# Mutational analysis of a minibinder against YbeY

The target is endoribonuclease YbeY from Chlamydiia bacterium.

Target sequence: MQVIVENDQHDLPIGVGSVEPLVRLVLEMEACRRDEVGIHFVTVEAISALHQEYFDDPTPTDCISFPADSPAPYRPLGDVFVCPQIALDYAREHQTDPYEEVTLYVVHGLLHLLGYGDQTEEEQTVMRQKEAEAMELLKKKKSLLQS

Starting binder: SLRRAMVEIRVAIAAAIQQARQRARERGEPPPPPVGWSPDPEALEETVRILAALVSPKPRDKLLEAYAEYQRALEEARRQ

This is the structural model for those sequences.
């Protein structure tokens, strides 16, 4: 599994070296056997543009996932776009840790790539359970995103 | 850059697959064949060809533009 990281924003400092261990732990938890995943940290403007272009909705969002559906032999998992500014705004409003929040956005995006949905109430319950499991693992392994 | 162009074509392919599936459901047609991003040039070209035939004009144009940009970026990277 190759983890490709792009950081195109400066609103929340992201130590890009903290991303790959996080991603590997989540994917191992789910027994993922794909060849590549992309994690992209972008500005509010960039994620709003993506949201408008592909979902006809210009409102900012915390993350957007684009799953890959590729036949062998090369099988990327897909790409997750995350907006750290939204995590920062949320953390300031709720007096919480923005690095925990942006970690949750990456986890949420990865779980979407792995096929977990959140449209039905049952799907949402499963998603929240998987998020909690992943966040507990990451905290135990001291593998939250950091500066 | 080649990496940015690669991400753009992967995104366009993912969106085209989603649109092709939606369109097939609305028309009572079978789902599209299993195609996707590939670093192999022939497999990628086949994916783009198949999806371009299955989607509406707007997602088709986005897909073809992203593919052309990727090919240009790949050619530029080869010259360096």
């Amino acid at each position: 599994m190759q983890v490709i990281v792009e950081n195109d924003q400066h609103d929340l400092p992201i130590g890009v070296g903290s991303v790959e261990p996080l991603v590997r732990l989540v994917l191992e938890m789910e027994a993922c056997r794909r060849d590549e995943v992309g994690i992209h940290f972008v500005t509010v403007e960039a994620i709003s543009a993506l949201h408008q272009e592909y979902f006809d909705d210009p409102t900012p969002t915390d993350c957007i996932s684009f799953p890959a559906d590729s036949p062998a032999p090369y099988r990327p998992l897909g790409d997750v776009f995350v907006c750290p500014q939204i995590a920062l705004d949320y953390a300031r409003e709720h007096q919480t840790d923005p690095y925990e929040e942006v970690t949750l956005y990456v986890v949420h995006g990865l779980l979407h790539l792995l096929g977990y949905g959140d449209q039905t109430e049952e799907e949402q319950t499963v998603m929240r359970q998987k998020e909690a499991e992943a966040m507990e693992l990451l905290k135990k392994k001291k593998s939250l995103l950091q500066s | 850059s080649l990496r940015r162009a690669m991400v753009e074509i992967r995104v366009a392919i993912a969106a085209a697959i989603q649109q092709a599936r939606q369109r097939a459901r609305e028309r009572g047609e079978p789902p599209p064949p299993p195609v996707g991003w590939s670093p192999d040039p022939e497999a990628l070209e086949e994916t783009v060809r198949i999806l371009a035939a299955l989607v509406s004009p707007k997602p088709r144009d986005k897909l073809l533009e992203a593919y052309a940009e990727y090919q240009r970026a790949l050619e530029e990277a080869r010259r360096q």

All structures here are predicted, and every outcome rests on scoring their interfaces rather than on measurement.

## 1. Arg21Lys

Arg21Lys, in the binder's first helix, leaves predicted affinity about the same. Arginine forms a salt bridge with Asp69 in a target loop, whereas the shorter lysine only grazes it. This bridge appears dispensable, at least while the positive charge remains. The starting design stays the running best.

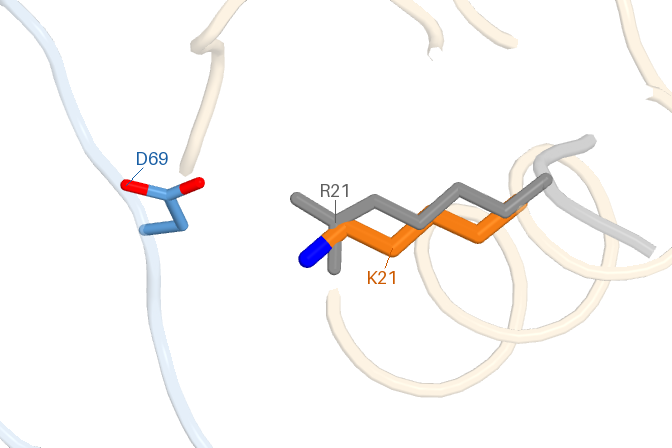
Arg21Lys beside target Asp69, with the old side chain gray, the new one orange and target residues blue. Dashes in these pictures mark polar contacts in a single prediction; only those that persist from model to model count as bonds in the text.

## 2. Arg4Glu + Val35Thr

Arg4Glu + Val35Thr scores level with the running best and is not kept. In the first helix, Glu4 gives up arginine's salt bridge with target Asp8, and binder Arg3 loses its packing against target Ile4. In the binder's loop, Thr35 takes over from Gly36 a backbone hydrogen bond with target Asp69. The mutations may each be harmless, or may offset one another.

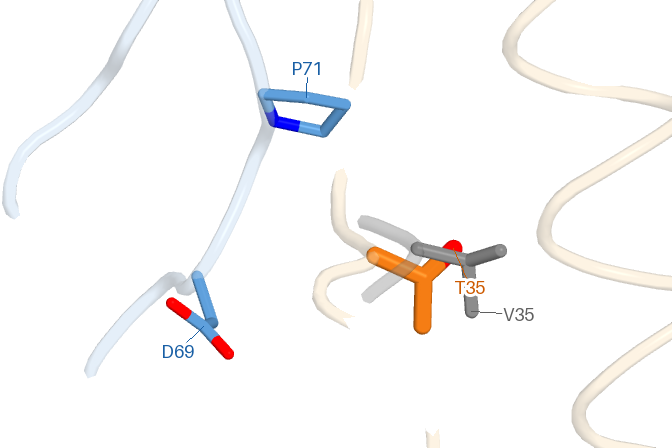
Val35Thr with target Asp69 and Pro71.

## 3. Arg3Glu + Pro39Ile

Arg3Glu + Pro39Ile is expected to reduce affinity and is discarded. Arg3, in the first helix, packs against target Ile4 and Glu6 and forms a salt bridge with the latter; glutamate instead brings like charges together. In the loop, Ile39 loses proline's packing against target Tyr74. Repulsion is a plausible cause, but either mutation could contribute.

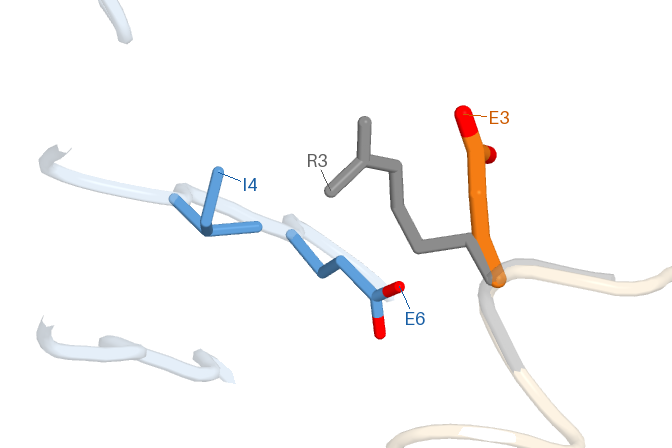
Arg3Glu with target Ile4 and Glu6.

## 4. Ala66Leu

Ala66Leu, in the third helix, brings a predicted gain and becomes the running best. Alanine makes no lasting target contact, while leucine just reaches target Tyr54. Extra hydrophobic cover for that ring may help, although so light a contact is a thin explanation, and binder Lys62 loses its hydrogen bond to the backbone of target Glu53.

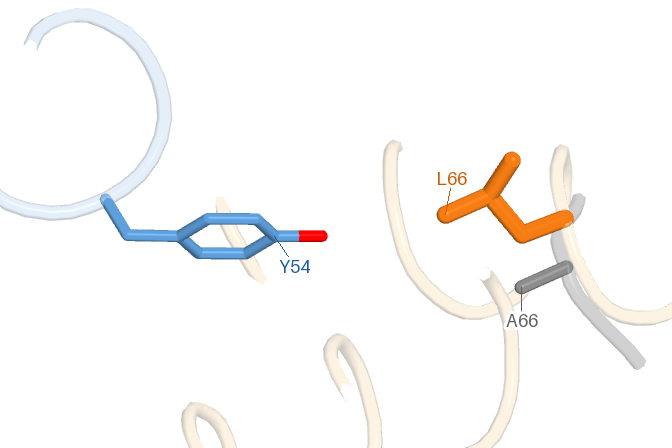
Ala66Leu with target Tyr54.

## 5. Val7Met + Ile17Arg

The mutant Val7Met + Ile17Arg, altered twice in the first helix, is expected to be a much weaker binder and is dropped. Methionine packs against target His40 and Phe81, as valine does. Arg17 turns isoleucine's glancing contact with target Asp69 into a salt bridge, but binder Arg21 loses its own. The arginines may compete, or methionine may fit poorly; the contacts do not settle it.

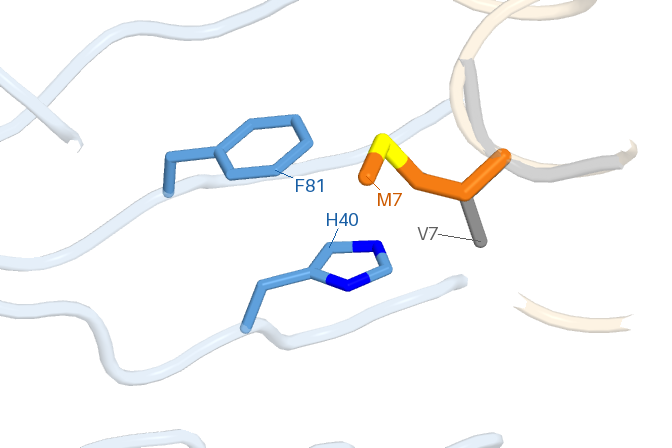
Val7Met with target His40 and Phe81.

## 6. Arg3Gln

Arg3Gln is superior by the score and joins Leu66 in the running best. The salt bridge with target Glu6 becomes a hydrogen bond, and packing shifts from Glu6 to target Ile4. A neutral amide seems to suit this strand, since it can donate a hydrogen bond to the carboxylate without the repulsion glutamate would bring.

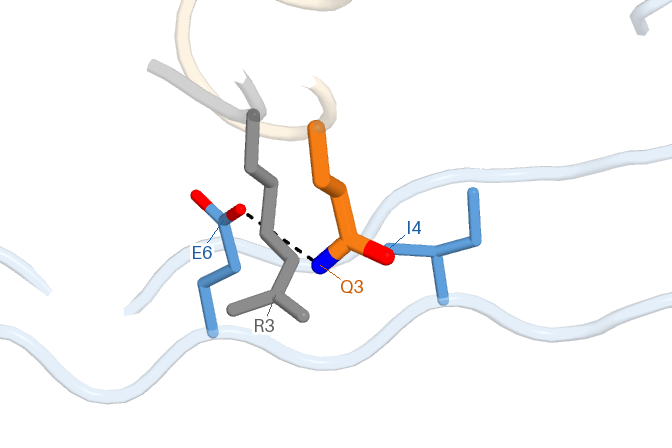
Arg3Gln with target Ile4 and Glu6.

## 7. Ala14Ser

Ala14Ser, in the first helix, has no clear predicted effect and is not retained. Alanine brushes target Phe66 and Pro67; serine packs against Phe66 and hydrogen-bonds to the Pro67 backbone. The cost of stripping water from the hydroxyl may cancel that bond's benefit.

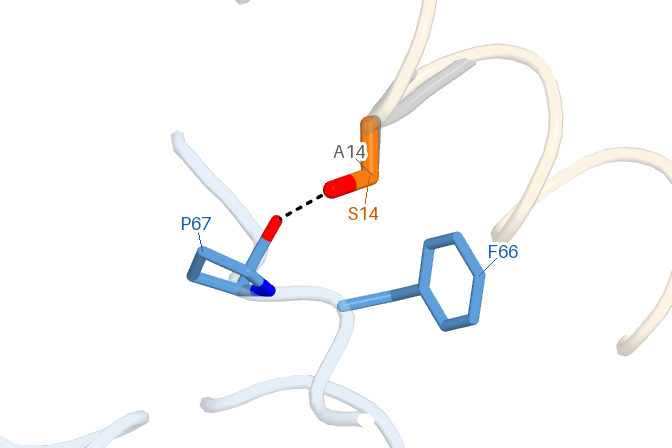
Ala14Ser with target Phe66 and Pro67.

## 8. Arg10Tyr

For Arg10Tyr, in the first helix, the predicted effect is strongly negative, so arginine stays. Arg10 forms salt bridges with Glu36 and Asp79 on the target's strands and packs against target Pro76. The mutant cannot be placed reliably, leaving its contacts unknown. A neutral, rigid ring is presumably a poor substitute for a flexible cation serving both carboxylates.

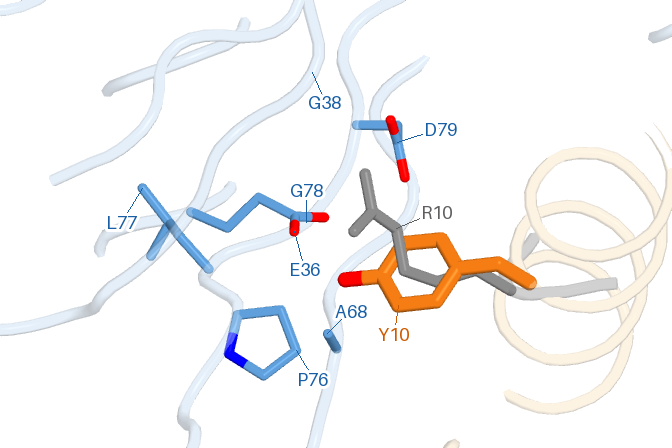
Arg10Tyr among target residues including Glu36, Pro76 and Asp79.

## 9. Arg10Asn + Arg21Gln

A large predicted loss follows Arg10Asn + Arg21Gln, which is also set aside. Asn10 loses the salt bridges with target Glu36 and Asp79, keeping only a faint contact with the latter. Gln21 no longer engages target Asp69. The tyrosine result makes position 10 a likely contributor, but the two effects cannot be separated.

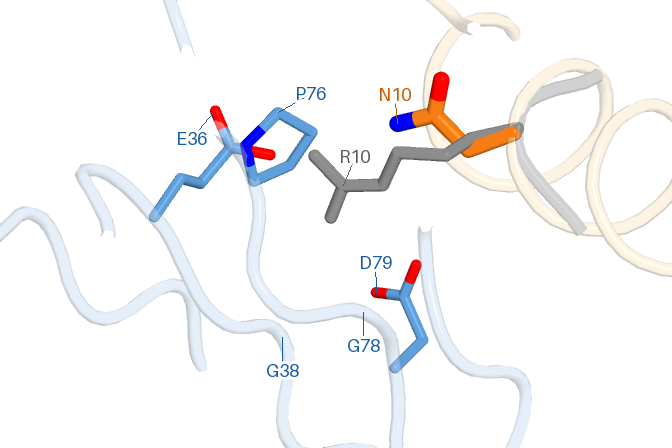
Arg10Asn with nearby target residues including Glu36, Pro76 and Asp79.

## 10. Ile9His + Pro59Ala

Ile9His + Pro59Ala is expected to enhance affinity, and both mutations enter the running best. Neither position, in the first and third helices respectively, contacts the target steadily before or after. Binder Lys62, however, gains a salt bridge with target Glu53. An indirect adjustment of the helices is possible, and neither mutation can be credited alone.

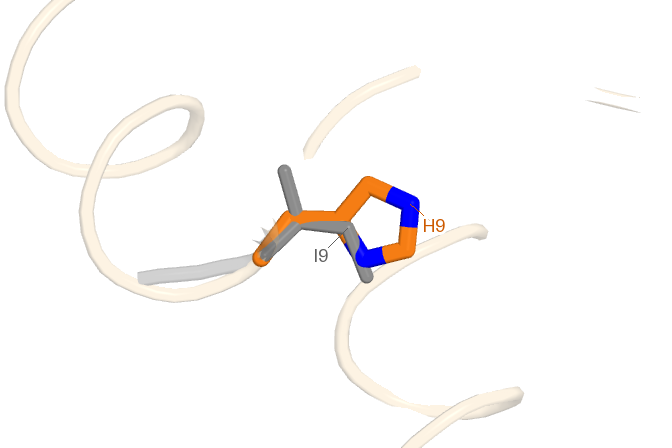
Ile9His, with no target residue near enough to be drawn.

## 11. Ala14Ser + Pro34Lys

Ala14Ser + Pro34Lys brings neither a predicted gain nor a loss, and the running best stands. Ser14 keeps alanine's packing against target Phe66 and again bonds to the Pro67 backbone. In the loop, Lys34 skims target Pro71, as proline does, and also Asp69, without forming a salt bridge. Binder Lys62 loses its bridge with target Glu53, perhaps offsetting any benefit.

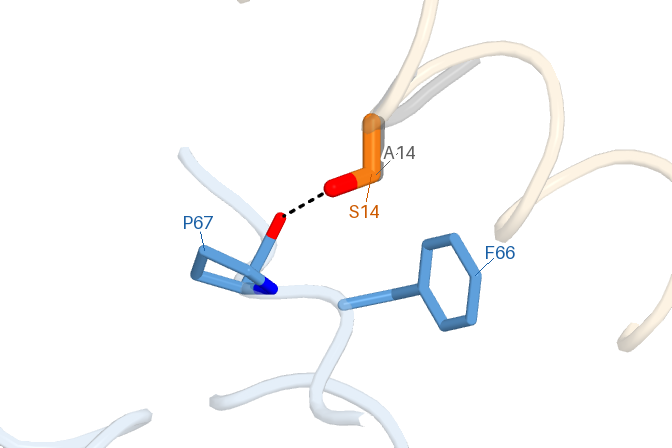
Ala14Ser with target Phe66 and Pro67.

## 12. Arg4Tyr

Arg4Tyr is inferior by the score and is not adopted. The salt bridge with target Asp8 gives way to marginal contact with target Glu6. Because the Glu4 mutant loses the same bridge without a net penalty, either Thr35 compensates there or an aromatic ring is particularly unsuited to this acidic spot.

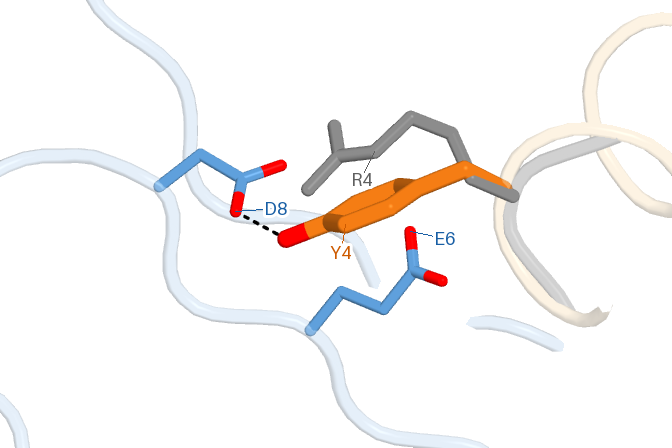
Arg4Tyr with target Glu6 and Asp8.

## 13. Leu66Ile

With Leu66Ile the design is expected to be a weaker binder, so leucine remains. Both isomers touch target Tyr54 lightly. Binder Arg4 and Val11 gain packing against target Glu6 and Asp79 respectively, while binder Lys62 loses its salt bridge with target Glu53. Beta-branched isoleucine may sit less comfortably in the third helix.

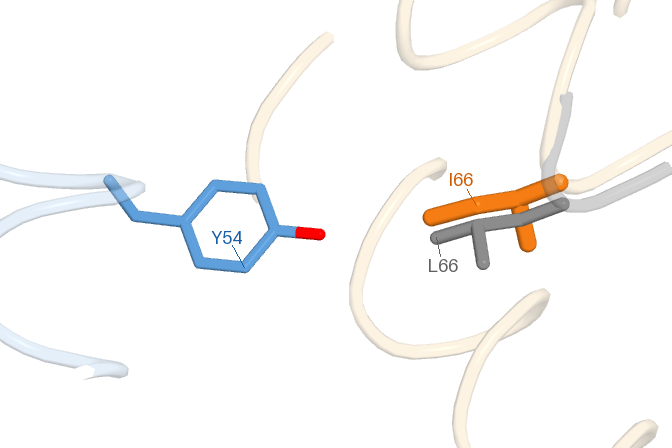
Leu66Ile with target Tyr54.

## 14. Ala14Ser

Ala14Ser alone, now in the design carrying His9 and Ala59, again leaves predicted affinity essentially unchanged. Packing against target Phe66 persists, and the hydrogen bond to the Pro67 backbone reappears. Either small residue seems to fit, and alanine is retained.

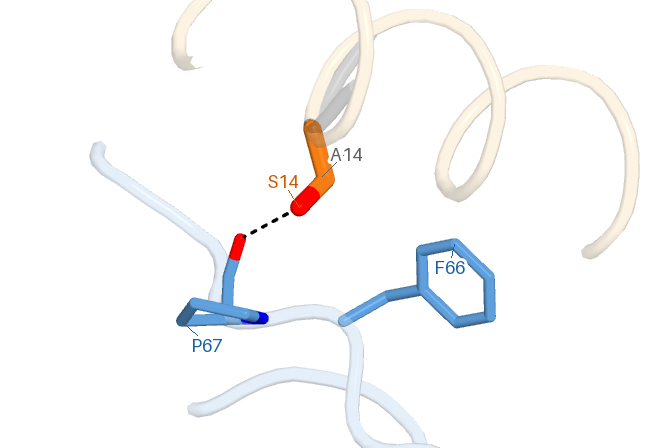
Ala14Ser with target Phe66 and Pro67.

## 15. Pro39Ile + Ala43Leu

The predicted effect of Pro39Ile + Ala43Leu is neutral, and neither is carried forward. Packing against target Tyr74 fades at position 39 and is lost at binder Trp37. Leu43, in the second helix, just reaches target Pro71, which alanine does not. Binder Arg4 gains a salt bridge with target Glu6, and binder Ala12 packs against target Tyr54, so the changes may balance. Tolerance of Ile39 here points tentatively to Glu3 as the liability in mutant 3.

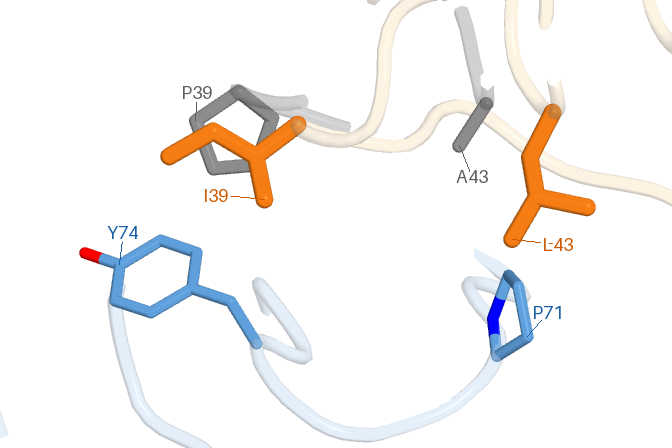
Pro39Ile + Ala43Leu with target Pro71 and Tyr74.

## 16. Arg21Glu + Leu66Ala

Arg21Glu + Leu66Ala is expected to reduce affinity sharply and is not kept. Glu21 loses the salt bridge with target Asp69, and Ala66 loses the contact with target Tyr54. The latter reverses an earlier predicted gain, while an acidic residue facing an acidic loop may add to the penalty.

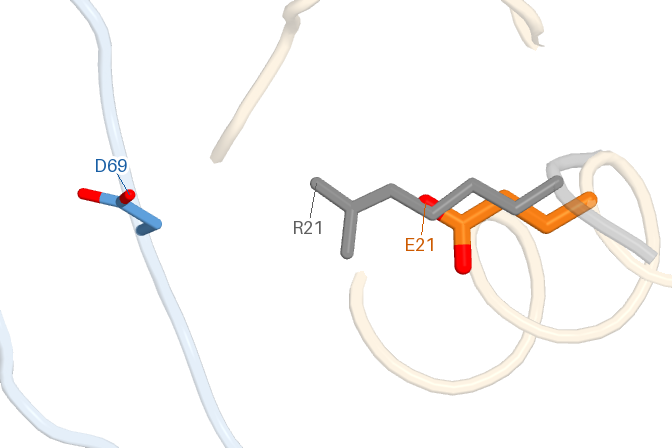
Arg21Glu with target Asp69.

## The resulting design

The best design overall is mutant 10, which carries Arg3Gln + Ile9His + Pro59Ala + Ala66Leu. It is far superior to the start by the score, and its interface is predicted with confidence.

Final binder: SLQRAMVEHRVAIAAAIQQARQRARERGEPPPPPVGWSPDPEALEETVRILAALVSPKARDKLLELYAEYQRALEEARRQ

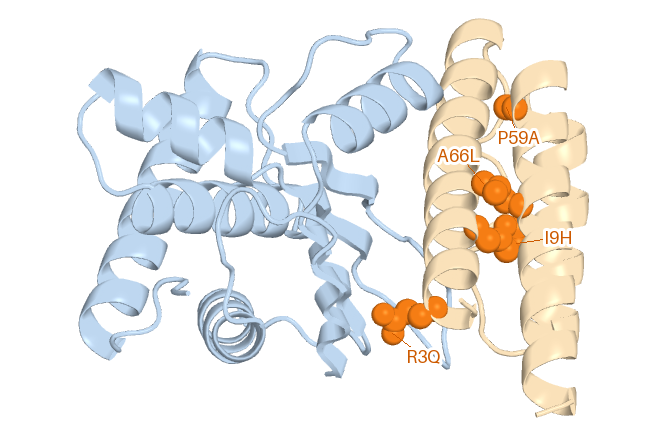
The final complex, with the target pale blue, the binder pale orange and side chains that differ from the start as orange spheres.

## What the target wants

The predictions favor a first helix that brings positive charges to the target's carboxylates and small hydrophobic residues to its aromatic rings. The clearest preference is for binder Arg10, spanning target Glu36 and Asp79. Binder Arg4 pairs with target Asp8, and arginine or lysine suits position 21, near target Asp69. At position 3, neutral glutamine is preferred against target Ile4 and Glu6.

Binder Val7, Val11, Ala14 and Ala15 cover the target's His40, Tyr54, Phe66 and Phe81, with serine tolerated at 14. Val11 and Ala15 are untested, as is Trp37, which joins Pro39 against target Tyr74. In the binder's third helix, Lys62 pairs with target Glu53, and leucine is favored over alanine or isoleucine at 66. His9 and Ala59 are favored as a pair, despite lying outside the contact surface.

The predictions argue against replacing Arg10 and against tyrosine at 4. With less certainty, because these occur only in double mutants, they also disfavor glutamate at 3, loss of positive charge at 21, and Met7 together with Arg17. An added hydrogen bond or salt bridge does not by itself ensure a predicted gain.